The target is a tRNA pseudouridine synthase C family protein from Piscirickettsia, possibly a single domain of it. Its site combines helices and loops, with aromatic and aliphatic side chains alongside a few charged ones.

Target sequence: MNQTTCIAIASLLQELEKTLREQRLWEAEAPCKSALLSQEPFCVDTLHFSQWVQWIFLPRMKVIIAAGEDLPLAPGIAPMAEAGLKAQGVRGQEIIRIFKQFDQLLA

The binder was a 117-residue nanobody (VHH) that started as: QLQLVESGGGLVQAGGSLRLSCTASGSIPPMGWFRQGPGKEREFVASISSSGGSTYYVDSVKGRFTISRDNAKNTLYLQMNSLKSEDTAVYYCAAFEDTPTKLGFHWGKGTRVTVSS

A model of the two together, with the target as the first chain:
């Protein structure tokens, strides 16, 4: 694993959490377990996109980084962020920008 | 690397039908169809689980579109019936890898669907 890339990803995760909190999208209580176990991509049937980011994406990326495992090499999260945040009805420009940086680093 | 190639797009009159295909270079994980209309952002259309046992559709296409997959052929389908001008878009196939150790997305190049009145 490239350490410079890993550090950059960790910084983006921190920025993403900060942005979710600032936009009042960060939740105190987790969704029910069945919502988190959706068989659909991004839990599209049970979660808002910001919930998928907080409760699935961020924890998983932190585990991957901490374990020293290879980062995902098939990015493409930014288009899903665009679609998901539009469906959620929230102003997503800053979050989408962060995911575009993820996609570039992982390309 | 997983590669996705869409086909089956074209020009069709309102009320008509069209079937899109997405062929993958290997076994495909949970899949979905997205679309991007002229001047619009990309939007979700439908998804299907790896086994094909679970599907989900946005309200605007429920009852008109059917997503399916043939895992023996590594192919995802979108059957589009009762087409409306609002369905005009570039349609994208997407594969979602979501395991405890791997999180990634694969997008096709898209296939254009134009619905004329």
């Amino acid at each position: 694993m490239n350490q410079t890339t890993c550090i950059a990803i960790a910084s983006l995760l921190q920025e993403l959490e900060k942005t979710l909190r600032e936009q009042r999208l960060w939740e105190a209580e987790a969704p029910c377990k069945s919502a988190l176990l959706s068989q659909e991509p991004f839990c599209v049937d049970t979660l808002h996109f910001s919930q998928w980011v907080q409760w699935i994406f961020l924890p998983r990326m932190k585990v991957i980084i901490a374990a020293g495992e290879d980062l995902p090499l098939a990015p493409g999260i930014a288009p899903m962020a665009e679609a998901g945040l539009k469906a959620q009805g929230v102003r997503g420009q800053e979050i989408i920008r962060i995911f575009k940086q993820f996609d570039q680093l992982l390309a | 690397q997983l590669q996705l190639v869409e086909s089956g797009g074209g020009l069709v009159q309102a009320g008509g039908s069209l079937r899109l295909s997405c062929t993958a270079s290997g076994s495909i994980p949970p899949m979905g169809w997205f679309r991007q209309g002229p001047g619009k952002e990309r939007e979700f259309v439908a998804s299907i689980s790896s086994s094909g046992g679970s599907t989900y559709y946005v309200d605007s296409v429920k009852g008109r579109f059917t997503i399916s997959r043939d895992n023996a052929k590594n192919t995802l389908y979108l059957q589009m019936n009762s087409l409306k001008s609002e369905d005009t878009a570039v349609y994208y196939c997407a594969a979602f890898e979501d395991t405890p150790t791997k999180l990634g997305f694969h997008w096709g190049k898209g296939t254009r669907v134009t619905v004329s009145s």

Numbering runs sequentially along each chain, without an antibody scheme. The target's site included loop residues from Q39 to D45 and P72 to G76, and helical residues such as W52, F57, R60 and M80. All structures and binding effects here were computed and would need experiments to confirm them. Each mutant was made from the incumbent, the best design up to that point.

## Mutant F105->P

Binder F105, which lay against target F42, P75, G76 and I77, became proline. So, mutant versus incumbent: the mutant was predicted to bind more weakly and was dropped. It could not be placed reliably on the target. Proline removes the aromatic ring and constrains the backbone, and either may have mattered.

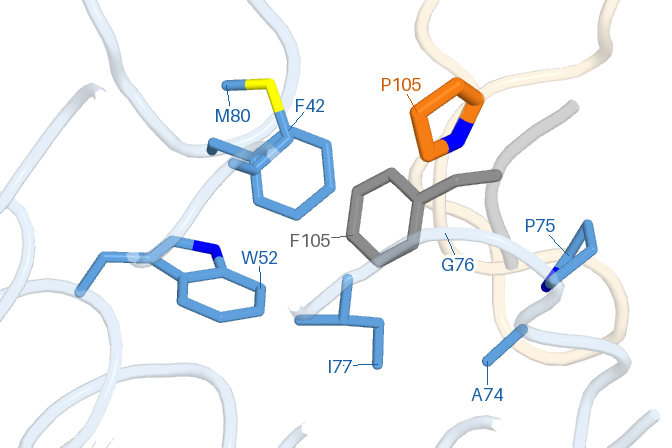
F105->P near target F42, P75, G76 and I77, with the old side chain gray, the new one orange and target residues blue. The close-ups each come from a single predicted structure, whose polar contacts are dashed; the description keeps to bonds found in a majority of the models.

## Mutant Y56->F

Binder Y56, resting on target V44, lost its hydroxyl. The modelled interaction kept about the strength of the incumbent, which stayed. F56 still met V44, suggesting that the ring made this contact.

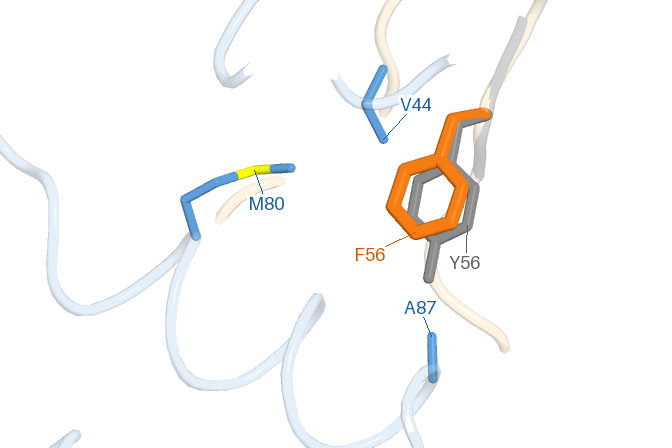
Y56->F near target V44, with the old binder laid onto the new pose.

## Mutant F96->L, D98->I, L103->A

Binder F96 touched target P41, F42 and W52, D98 formed a salt bridge with target R60, and L103 met target F57. The three mutations were predicted to render the binder far less potent and were discarded. No dependable pose emerged. Shrinking two hydrophobic side chains while removing a charge probably cost too much, though their shares were not separated.

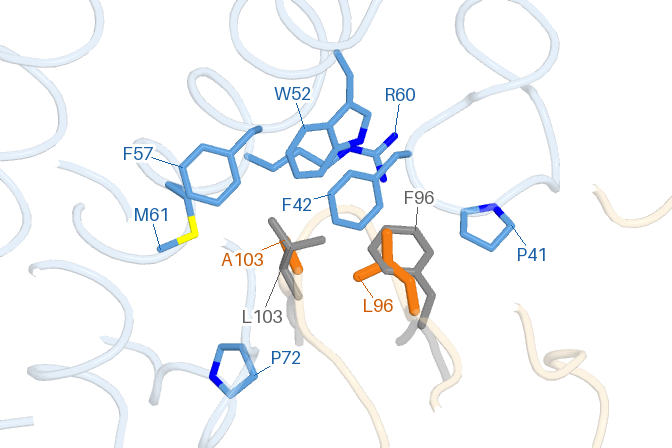
L103->A and F96->L near target P41, F42, W52 and F57.

## Mutant T99->S

Binder T99 made a backbone hydrogen bond to target R60. With serine there, predicted binding was about the same, and the incumbent stayed. S99 only grazed R60, but binder F34 reached target F42, and binder F105 gained contact with target M80 and a backbone hydrogen bond with P75. These shifts may have cancelled out.

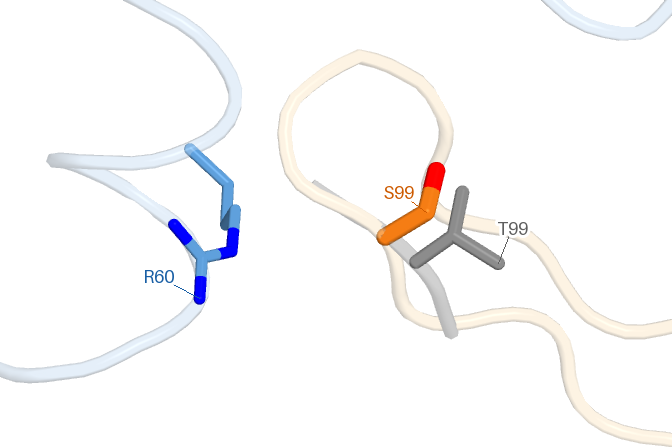
T99->S beside target R60.

## Mutant Y56->R, T101->S, F105->N

Binder Y56 lay on target V44 and F105 on target F42 and P75 to I77, while T101 had no lasting partner. The modelled interaction lost much strength against the incumbent, and the mutant, lacking a reliable pose, was dropped. Replacing two contacting rings with polar groups was the likely cause.

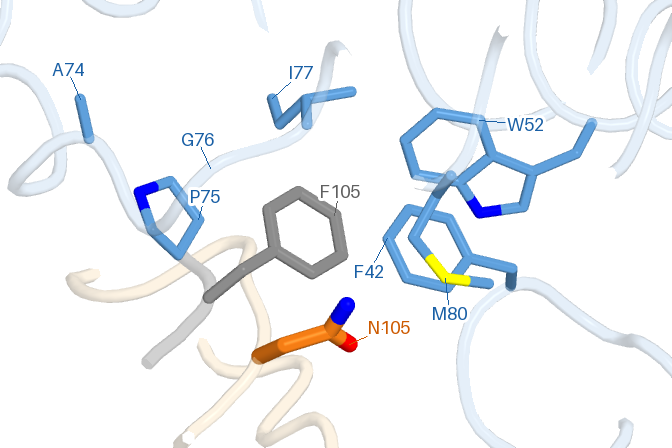
F105->N near target F42, P75, G76 and I77.

## Mutant L103->F

Binder L103 touched target F57. Phenylalanine was predicted to leave the binder about equally potent and was not adopted. The ring reached target W52 and P72 as well as F57, so there seemed to be room for extra bulk but little reward.

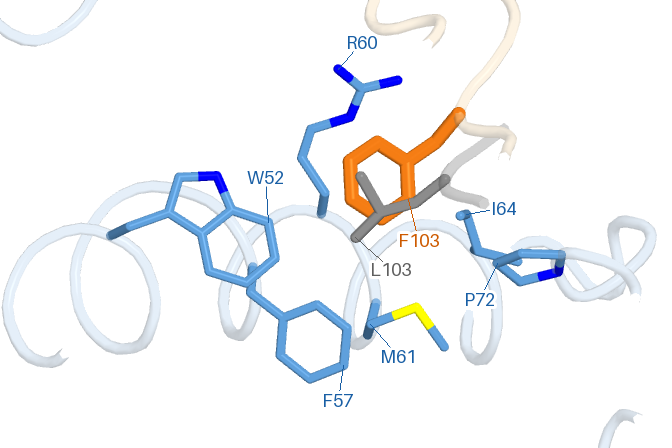
L103->F among target W52, F57 and P72.

## Mutant T99->G, P100->R, G104->L

Binder T99 bonded to target R60 through its backbone, P100 brushed target R60 and I64, and G104 had no stable contact. Mutant versus incumbent: predicted binding was about the same, so the incumbent stayed. G99 kept the bond, which needs no side chain, R100 remained peripheral, and L104 met target P72 and L73 without evident net benefit.

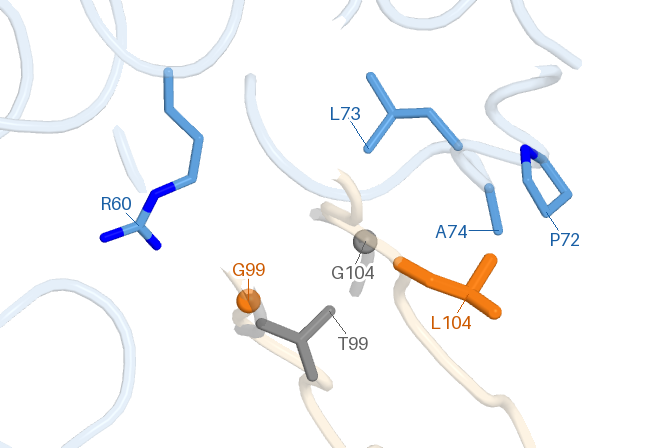
G104->L and T99->G near target R60, P72 and L73.

## Mutant F105->Q

Glutamine replaced the binder ring that covered target F42 and P75 to I77. The computed interaction lost a great deal of strength, and the mutation was rejected. No trustworthy pose was found, suggesting that this incumbent depended on the ring's nonpolar contacts.

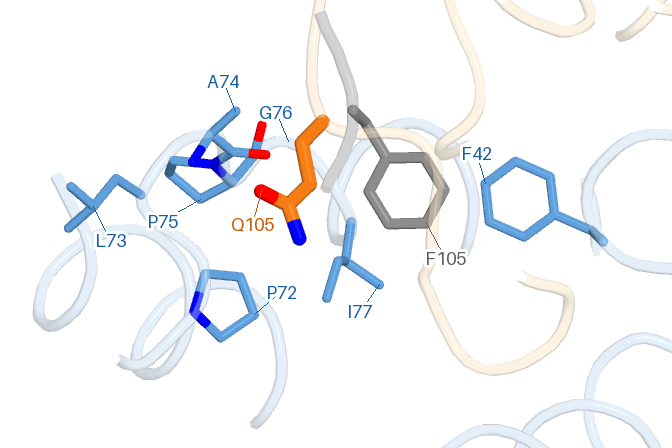
F105->Q near target F42, P75 and G76, with the mutant laid onto the earlier design's pose.

## Mutant T101->V, F105->N, H106->Y

Of these binder residues, only F105 held steady contacts, with target F42 and P75 to I77. The mutations were predicted to make the binder far less potent and were dropped. Its placement was uncertain. F105->N, shared with an earlier loser, was the likeliest cause, although it was never tested alone.

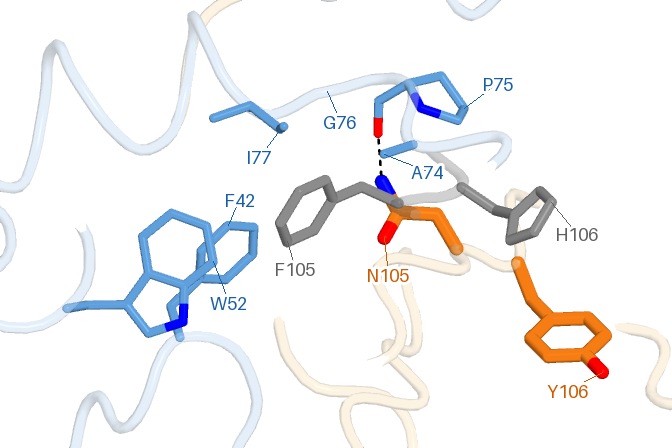
F105->N and H106->Y near target F42, P75 and G76.

## Mutant I48->H

Binder I48 made only glancing contact with target E40. The histidine mutant was predicted to bind about as well as the incumbent, which stayed. H48 found no steady partner, so the position probably contributed little to the interface.

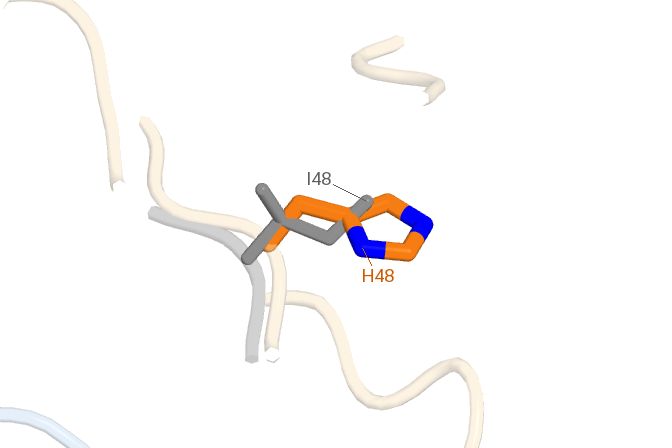
I48->H, with the old binder laid onto the new pose and no target residue close enough to draw.

## Mutant M31->F

Binder M31 only skimmed target P41. With phenylalanine, the modelled interaction gained strength, and this mutant became the incumbent. F31 settled against target P41, F42 and M80, while binder T101 picked up target E69. A rigid, broad ring probably covered this hydrophobic patch better than flexible methionine.

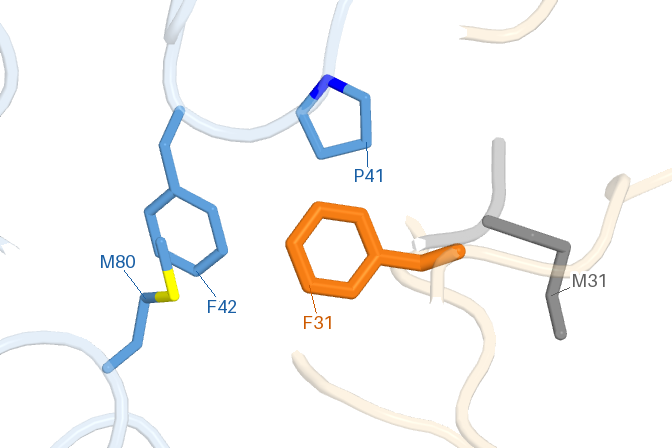
M31->F beside target P41, F42 and M80.

## Mutant F31->I, S49->K, Y56->E

Binder F31 covered target P41, F42 and M80, S49 grazed target E40, and Y56 lay on target V44. The mutations were predicted to leave the binder much less potent and were discarded. No reliable complex emerged, plausibly because two rings were lost and binder E56 brought negative charge toward an acidic target loop.

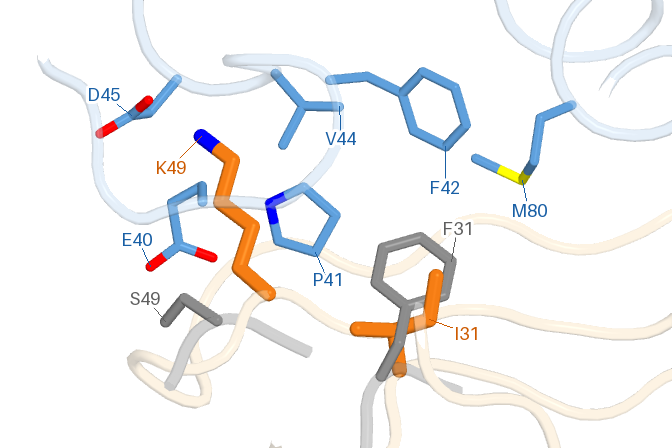
F31->I and S49->K near target E40, P41, F42, D45 and M80.

## Mutant S49->K, F105->V

Binder S49 scarcely reached target E40. Binder F105 now touched target F42, G76 and M80, with backbone hydrogen bonds to A74 and P75. So, mutant versus incumbent: predicted binding was about level, and the incumbent stayed.

K49 met target E40 and formed a salt bridge with D45, while V105 retained F42 and G76. Binder F31 and F44 lost target M80, and binder Y56 lost V44. The new charge pair may have offset the reduced packing.

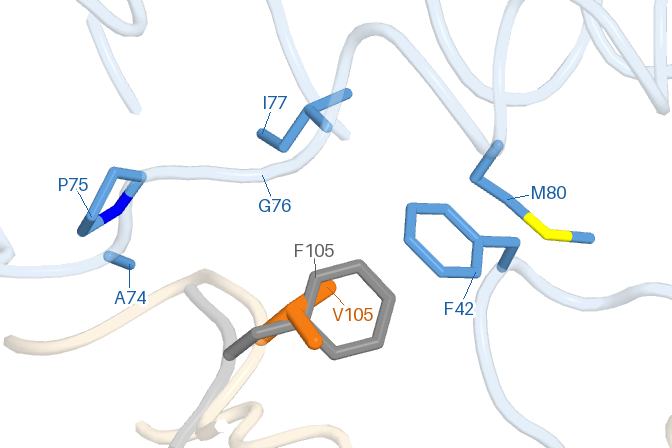
F105->V near target F42, G76 and M80.

## Mutant L103->I, F105->Q

Binder L103 lay against target W52 and F57, and F105 against target F42, G76 and M80, with backbone bonds to A74 and P75. The modelled interaction gained strength over the incumbent, and both mutations were carried forward.

I103 added target R60. Q105 touched F42, P75 and G76, kept the P75 backbone bond and hydrogen-bonded to the G76 backbone. Binder E41 reached target K100, while F31 lost target M80. Glutamine's amide suits exposed backbone, but it had fared badly before, so its value apparently depended on context, perhaps binder F31, I103 or both.

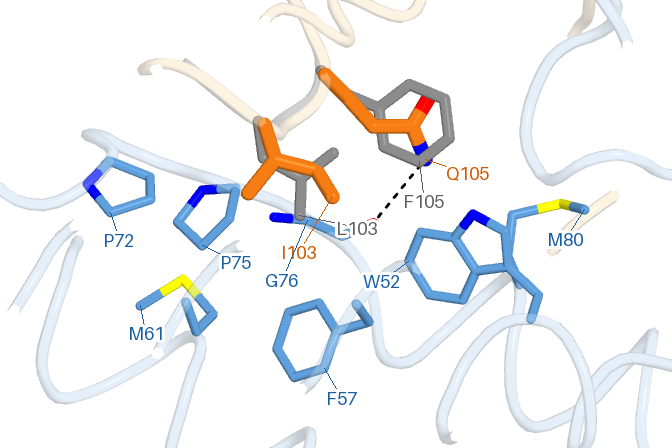
F105->Q and L103->I near target W52, F57, P75 and G76.

## Mutant F31->W, Y56->W, P100->K

Binder F31 touched target P41, Y56 touched target V44, and P100 brushed target R60 and I64. The mutations were predicted to render the binder more potent, and all three were kept.

W31 spanned target P41 and F42, and W56 spanned E40, V44 and D45, whereas binder K100 hardly met R60. Binder E97 and T101 gained hydrogen bonds to target L73 and R60 respectively, while binder S50 and D59 lost polar links to target E40 and K86. The larger rings may have helped, but no mutation was isolated.

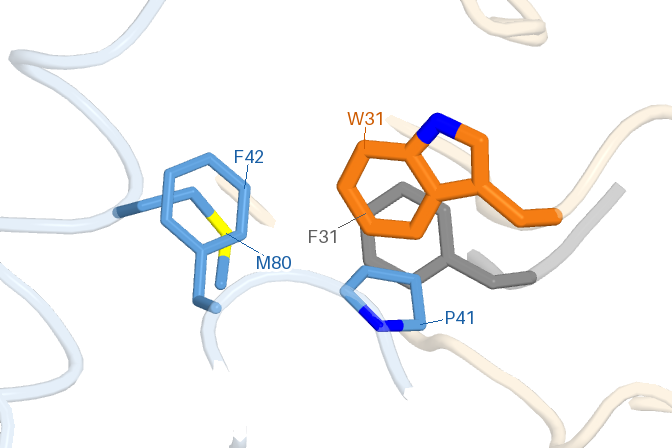
F31->W beside target P41, F42 and M80.

## Mutant K100->E

Binder K100, in marginal contact with target R60, had its charge reversed. Mutant versus incumbent: the mutant was predicted to bind more tightly and took over. E100 made a backbone hydrogen bond to R60, and binder S50 regained its backbone bond to target E40. Removing a positive charge near arginine plausibly helped, although no salt bridge appeared there.

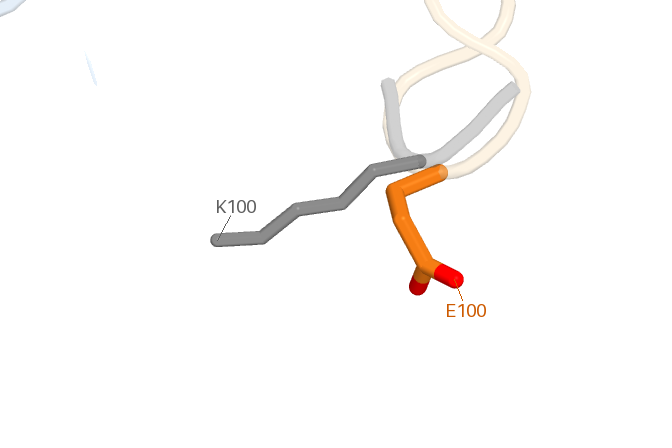
K100->E, with no target residue close enough to draw.

## Mutant W31->Y, F96->M

Binder W31 now covered target P41, F42 and M80, and F96 touched P41. The computed interaction kept roughly the strength of the incumbent, which stayed. Both new residues met only P41. Gains elsewhere, including hydrogen bonds from binder S50 to target E40 and binder Q105 to the target P75 backbone, may have balanced the losses.

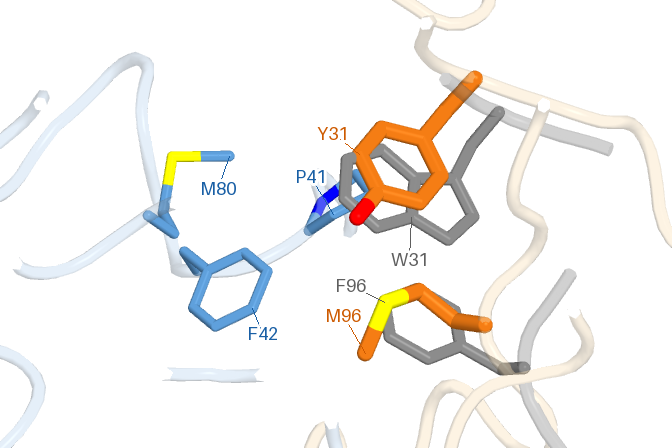
W31->Y and F96->M near target P41, F42 and M80.

## Mutant F96->K, K102->S, Q105->F

Binder F96 touched target P41, K102 hydrogen-bonded to target Q39, and Q105 lay on target P75 with a backbone bond to L73. The mutations were predicted to make the binder far less potent and were rejected.

K96 still met P41, S102 lost Q39, and F105 shifted onto target P41, F42 and M80. Binder W31 lost F42, and binder E97 lost its bond to L73. A charge beside the hydrophobic patch, lost hydrogen bonds and competition between rings could each have contributed.

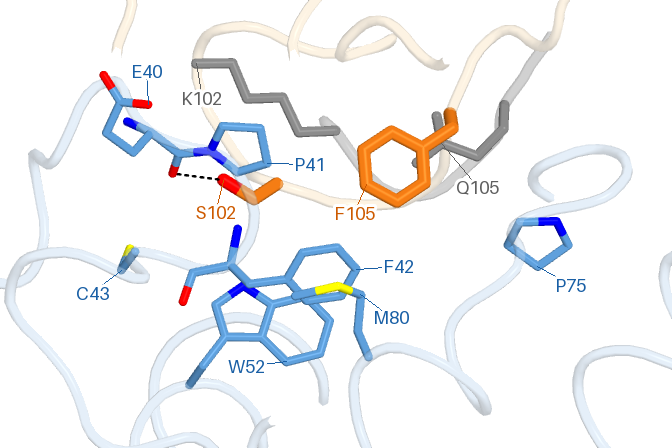
Q105->F and K102->S near target P41, F42, W52, P75 and M80.

## The best design and what the predictions favored

The K100->E mutant was best overall, with far better predicted binding than the start. It carried M31->W, Y56->W, P100->E, L103->I and F105->Q.

Final sequence: QLQLVESGGGLVQAGGSLRLSCTASGSIPPWGWFRQGPGKEREFVASISSSGGSTWYVDSVKGRFTISRDNAKNTLYLQMNSLKSEDTAVYYCAAFEDTETKIGQHWGKGTRVTVSS

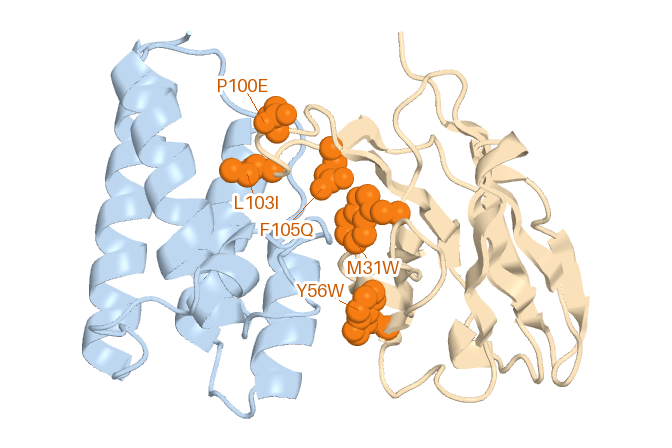
The final complex, with the target pale blue, the binder pale orange and side chains that differ from the start as orange spheres.

The predictions favored aromatic side chains at binder position 31, over target P41, F42 and M80, and at 56, over target V44. Binder F34 and F44 added cover for M80. Sizeable hydrophobic residues suited position 96, beside target P41, and 103, against target F57.

Polar contacts completed the interface. Glutamate was favored over lysine at binder 100, near target R60, while binder K102 bonded to target Q39 and binder E41 paired with target K100. Binder E97, Q105 and W107 engaged the target backbone at L73 and A74. Position 105 depended on context: phenylalanine was favored at first, and glutamine succeeded alongside an aromatic 31 and I103.

The predictions argued against proline at 105, a polar residue there without that support, and combinations that stripped several hydrophobic contacts or put charges at 56 or 96.